# Binding a mixed acidic and nonpolar surface on a Streptomyces deaminase

This site on a YwqJ-related putative deaminase from Streptomyces sets nonpolar helical surfaces among aspartates and a glutamate. A binder has to cover the hydrocarbon without stripping water from carboxylates that it cannot pair.

Target sequence: MHNCGVTTAARAEADVASQVRPPKARPAVAEALQLPSGQIYSSPSIRGTPPVLHPIVQDILDAIPTSERGVGHGSCGLAVCVSRALTEGHNPTGSSAAAVIIRGSTDNSMHGFPVGPCNSCVALEDAFDLDFVTAR

Starting binder, 86 residues: MKKKLTEKEKEEKKKEYAEILVKALKENDFEAFKKEARKIVDEMSKYSDQKVGILYALLALYFPKSPEKRKIRREAMNFLFELYNQ

Modelled complex:
Amino acid sequence: MHNCGVTTAARAEADVASQVRPPKARPAVAEALQLPSGQIYSSPSIRGTPPVLHPIVQDILDAIPTSERGVGHGSCGLAVCVSRALTEGHNPTGSSAAAVIIRGSTDNSMHGFPVGPCNSCVALEDAFDLDFVTAR
Amino acid sequence: MKKKLTEKEKEEKKKEYAEILVKALKENDFEAFKKEARKIVDEMSKYSDQKVGILYALLALYFPKSPEKRKIRREAMNFLFELYNQ
């Protein structure tokens, strides 16, 4: 598997977020996006006030029916990453993405473990033809 | 300045737009896709501030991924990015 950069970036983000206290303030998932150019963005999920997202990203997420929206709709790290790429004038189409679990200790066996995309991440994956990496 | 449409009328227009764009892509007519996408964005500017992102959403919903259509689908998404940046 040739996913080292994007998964490593997601895990590095998770390591930083692992230190957040109290546990209720700690994000649950860290995500990363790697453009076809090789440029990488990473972000944990956003607790509290939802982030301001790029208009294209917001439109895509708004199209998800309310009954299909998950907890944290509009606050996932991937939405932040795609928004940053678009704001900087980059086309995220065809990028790779990864998501990993955040726990309160980097020694925790679940910390850094890959997870699949949430509904917001799936919508972005579909809209930008992203390749979501599921590393072992 | 912008005309008011009901939410029901906006949804009906979105379905119409999706049919037009998807038909062009199913027929592998990328030039028709580009022409219609430009017309739709111009039309939407009369009643909505949300334009190109809606087209991304419509393609995601109504033109599902498949191995045989991945190339033209990706070309369509790349064109929407170009259209946004005009």

The structures and binding effects here are computational predictions, and none is measured.

At the start, Tyr56 on binder helix 3 lies against target Ile56, Ile60 and Phe128, while helix 4 supplies arginines and two more aromatic rings. Each round changes the parent sequence, meaning the best binder so far.

## The loop before helix 3 and the helical face

Round 1 puts arginine in place of Gln50, which is predicted to stabilize the complex. The loop glutamine hydrogen-bonds to target Asp59. Arginine forms a salt bridge there and also reaches target Pro55, resting against it and hydrogen-bonding to its backbone. Charge and reach together probably explain the gain, and Arg50 enters the parent sequence.

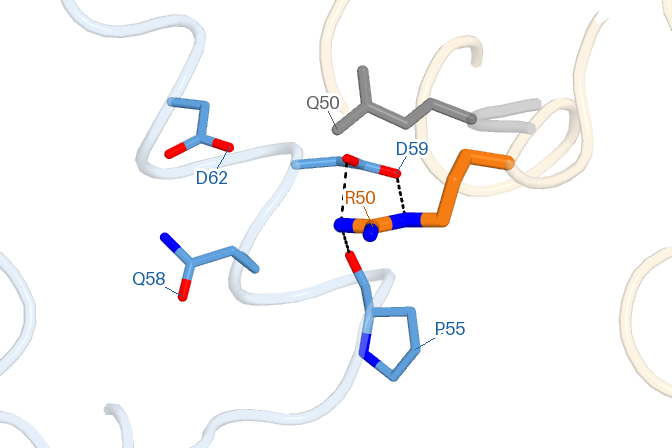
Arginine (orange) in place of Gln50 (gray), with target Pro55, Gln58, Asp59 and Asp62 in blue. Only one of the repeated predictions is pictured each time, with dashes for its possible hydrogen bonds; some don't hold up in repeat predictions, and the text doesn't count them.

Round 2 puts lysine in place of Ala60, histidine in place of Arg73 and glutamine in place of Phe81, making the binder far less potent in prediction. The original side chains meet, respectively, target Ala127, the target's Asp126 backbone and a target patch around Leu86. Losing aromatic cover could be costly, but no reliable pose emerges and no single change can be blamed. The parent sequence stays.

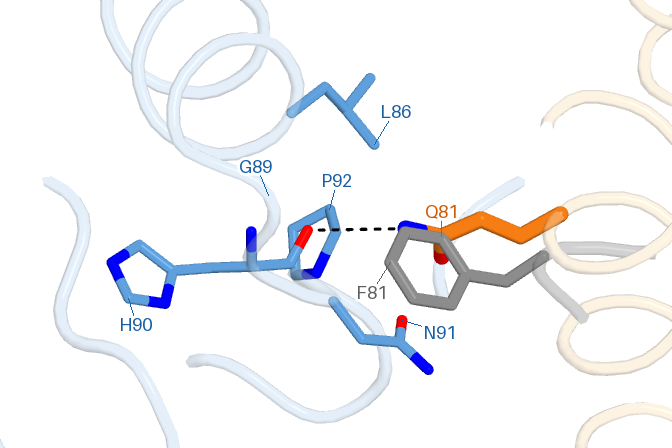
Glutamine in place of Phe81, beside target Leu86, His90, Asn91 and Pro92.

Round 3 tries phenylalanine in place of Arg50, and predicted affinity falls sharply. The ring finds no lasting contact where arginine holds target Pro55 and Asp59. Bulk apparently cannot substitute for a charged hydrogen-bond donor, so arginine remains.

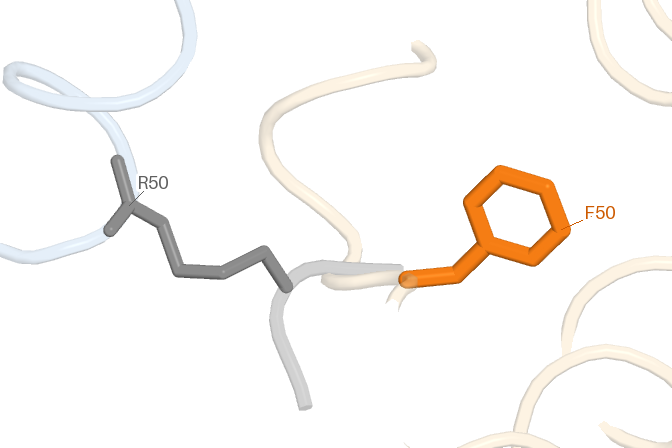
Phenylalanine in place of Arg50, with the old binder laid onto the new pose and no target residue near enough to draw.

Round 4 puts lysine in place of both Glu68 and Arg70, and alanine in place of Met77. The modelled complex becomes more stable. On helix 4, Lys70 pairs with target Asp129 and Asp131, where the parent's arginine pairs only with the former. Met77 touches target Ala127, whereas alanine sits against target Thr93 and Phe128. Loop position 68 has no steady partner, though its charge reversal may suit an acidic target.

Helix 3 also gains contacts, suggesting a closer fit, while Arg50 loses its hydrogen bond to the target backbone. All three changes carry forward, their separate contributions unknown.

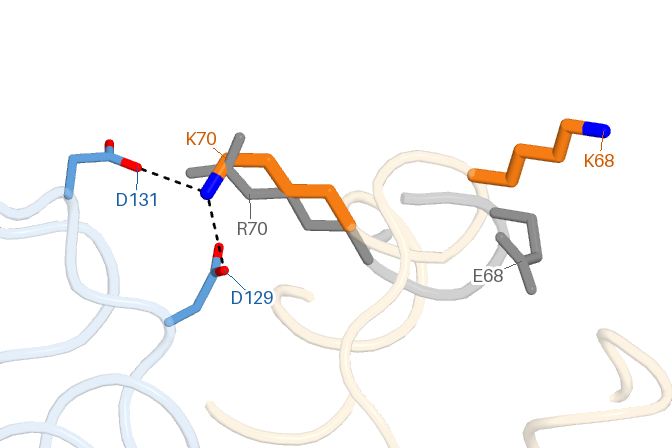
Lysines in place of Arg70 and Glu68, with target Asp129 and Asp131.

## Along the target helix bearing Ile56 and Asp59

Round 5 puts arginine in place of Lys15, and glutamate in place of both Pro67 and Tyr84. Predicted potency is about the same. Positions 15 and 67 make no steady target contact. On helix 4, Glu84 still touches target Ile56 but lacks tyrosine's packing and hydrogen bond with target His54. Elsewhere, binder Leu61 gains target Ala63, which might compensate. The parent sequence is retained.

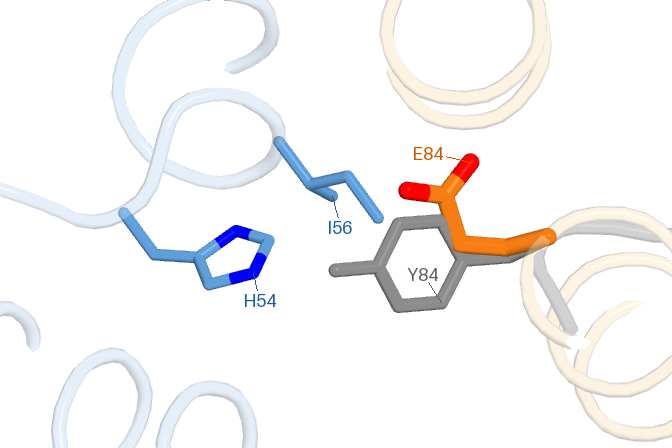
Glutamate in place of Tyr84, beside target His54 and Ile56.

Round 6 combines phenylalanine in place of Arg50, serine in place of Ile54 and tyrosine in place of Ala60. Computed affinity is far worse. On helix 3, Ser54 exchanges packing against target Asp59 for a backbone hydrogen bond, and Tyr60 spreads to target Ala63, Ile64 and Asp126. These additions seem unable to repay the lost Arg50 salt bridge, and the set is dropped.

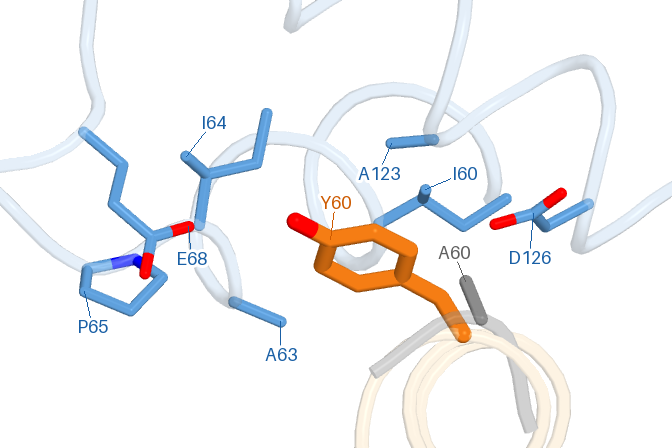
Tyrosine in place of Ala60, among target residues including Ala63, Ile64, Ala123 and Asp126.

Round 7 isolates glutamate in place of Tyr84, which is predicted to destabilize the complex. Again the hold on target His54 goes, leaving a carboxylate beside the target's nonpolar Ile56. The ring therefore appears useful, and the companion changes in round 5 may mask its loss. Tyr84 stays.

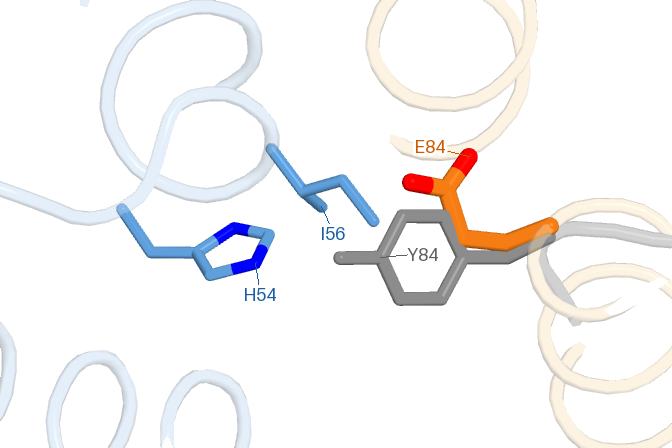
Glutamate in place of Tyr84, with target His54 and Ile56.

Round 8 puts threonine in place of Arg50, and the binder is expected to be far less potent. There is no trustworthy pose to interpret, but a short, neutral side chain cannot reproduce the salt bridge to target Asp59. The change is discarded.

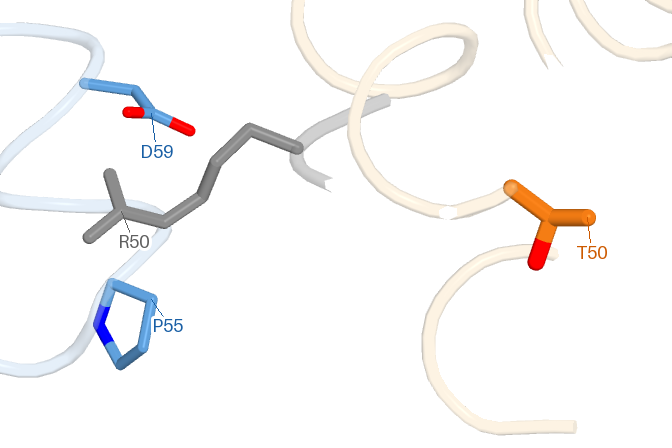
Threonine in place of Arg50, laid onto the earlier pose beside target Pro55 and Asp59.

Round 9 puts phenylalanine in place of Arg50, serine in place of Gly53 and glutamate in place of Ala60. Predicted affinity drops steeply. Ser53, like glycine, only grazes the target, while Phe50 and Glu60 lose their predecessors' contacts. The binder shifts, and its Tyr56 leaves target Ile56 and Phe128. An added acid near the target's own may compound the missing salt bridge. None of this is kept.

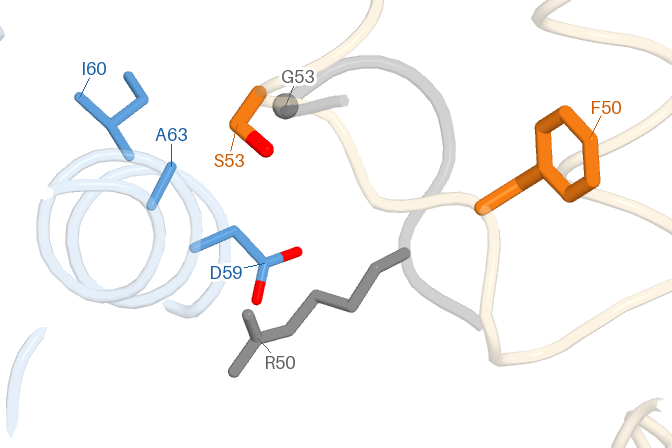
Serine in place of Gly53 and phenylalanine in place of Arg50, with the old binder laid onto the new pose by target Asp59, Ile60 and Ala63.

Round 10 tries methionine in place of Ala57, which destabilizes the modelled complex. This helix 3 alanine fits against target Ile60. Methionine reaches target Ala63 instead, and binder Ile54 loses target Asp59. The longer chain probably disturbs a close fit between helices, so alanine stays.

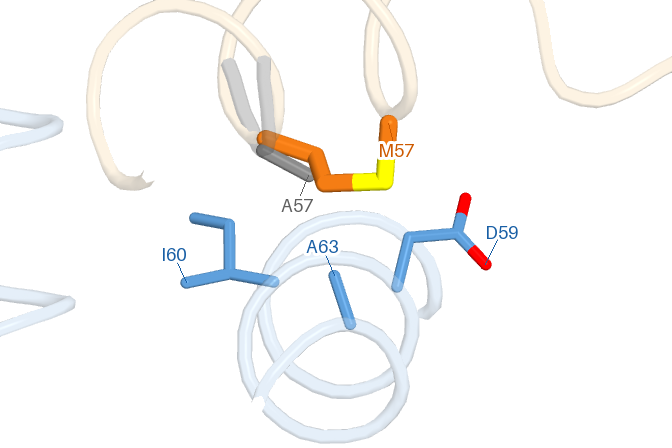
Methionine in place of Ala57, near target Asp59, Ile60 and Ala63.

## The binder's tail and connecting loops

Round 11 puts glutamate in place of Gln86, leaving predicted potency essentially unchanged. Neither side chain steadily engages the target from this terminal position, and the parent sequence keeps glutamine.

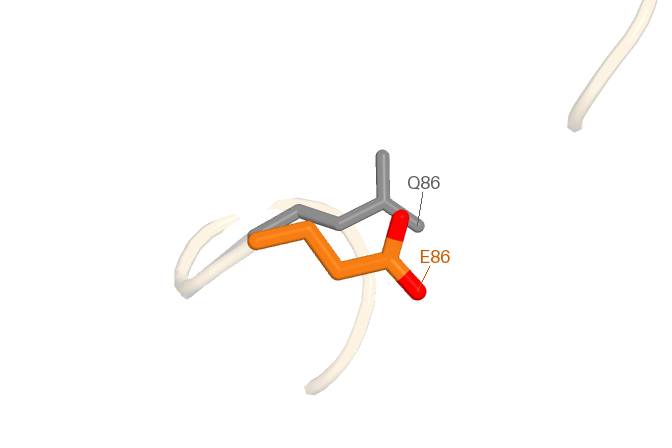
Glutamate in place of Gln86, with no target residue near enough to draw.

Round 12 puts threonine in place of Ser48, and glutamate in place of both Lys51 and Pro67. Predicted affinity improves. Position 51 begins helix 3 and the others lie in its flanking loops, all without steady target contacts before or after. Arg50 regains its hydrogen bond to the backbone of target Pro55, while binder Ile54 loses target Asp59. An effect on loop shape is plausible, but the contacts do not establish it. All three changes carry forward.

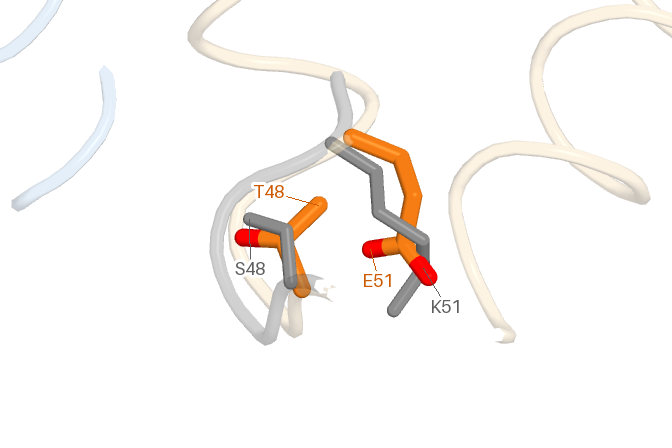
Threonine in place of Ser48 and glutamate in place of Lys51, with no target residue near enough to draw.

## The target's acidic patches and the Asn91 loop

Round 13 tries arginine in place of Ala77, and the computed stability of the complex hardly moves. Arginine keeps alanine's contacts with target Thr93 and Phe128 and adds hydrogen bonds to the target backbone at Asp126 and Ala127. Nearby packing rearranges, and the cost of ordering and desolvating arginine may cancel the gain. Ala77 remains.

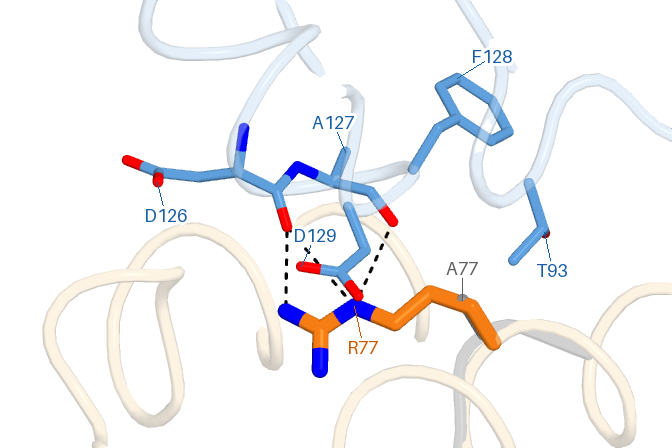
Arginine in place of Ala77, with target Thr93, Asp126, Ala127, Phe128 and Asp129.

Round 14 puts histidine in place of Pro64, rendering the binder far less potent in prediction. Proline only brushes target Asp126, and the variant has no dependable pose, so contacts explain little. Proline may shape the loop that presents binder Lys65 to the target's acids, and it is retained.

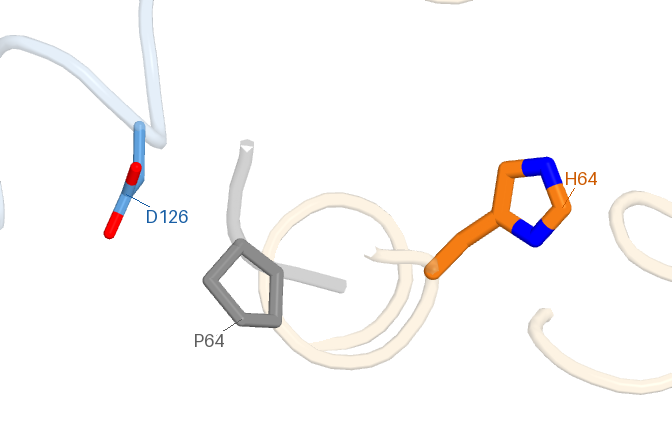
Histidine in place of Pro64, laid onto the earlier pose beside target Asp126.

Round 15 puts phenylalanine in place of Arg50, glutamate in place of Lys69 and glycine in place of Ala77. Expected affinity worsens greatly. Position 50 again releases the target, Gly77 keeps only a glancing contact with target Thr93, and binder Lys65 loses its salt bridge to target Glu125. Position 69 has no steady partner either way. Given round 3, Phe50 could account for much of the loss. The parent sequence stands.

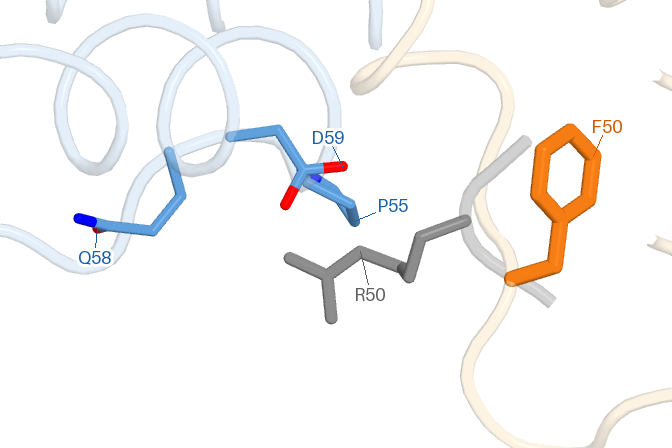
Phenylalanine in place of Arg50, with target Pro55, Gln58 and Asp59.

Round 16 puts proline in place of Arg50, methionine in place of Leu61 and glutamate in place of Asn78, which is predicted to destabilize the complex severely. Met61 meets target Ala63 more fully than leucine does, and Glu78 preserves asparagine's contacts with target Asn91 and Thr93. Proline loses every contact that arginine makes, the likeliest cause. These changes are set aside.

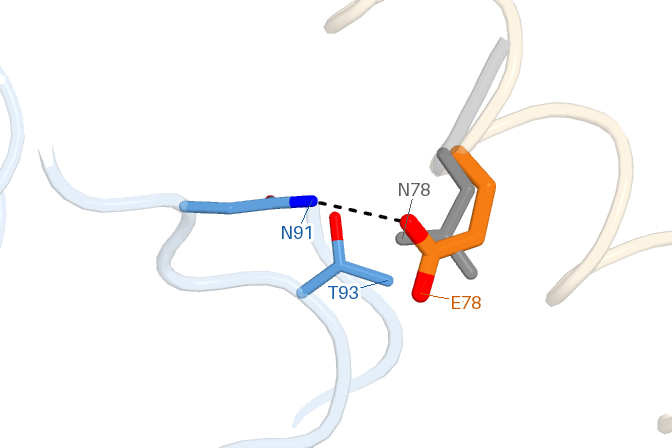
Glutamate in place of Asn78, beside target Asn91 and Thr93.

## The whole interface

The best design comes from round 12 and is predicted to bind far better than the start. It carries Thr48, Arg50, Glu51, Glu67, Lys68, Lys70 and Ala77.

Final sequence: MKKKLTEKEKEEKKKEYAEILVKALKENDFEAFKKEARKIVDEMSKYTDREVGILYALLALYFPKSEKKKKIRREAANFLFELYNQ

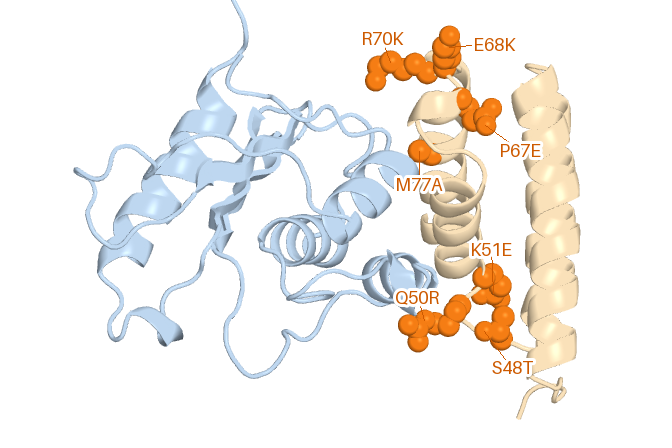
The final complex, with the target pale blue, the binder pale orange and side chains that differ from the start as orange spheres.

The predictions favor positive charge at both acidic patches: binder Arg50 for target Asp59, and binder Lys65, Lys70 and Arg74 for the target's Glu125, Asp129 and Asp131 cluster. They also favor aromatic cover, with binder Tyr56 over target Ile56, Ile60 and Phe128, binder Phe81 by target Leu86, and binder Tyr84 against target His54.

Alanine suits binder position 57 and probably 60, although replacements at 60 come only alongside other changes. Position 77 accepts alanine or arginine. The predictions argue against replacing Arg50 with a neutral residue, and against methionine at 57, histidine in place of Pro64 or glutamate in place of Tyr84.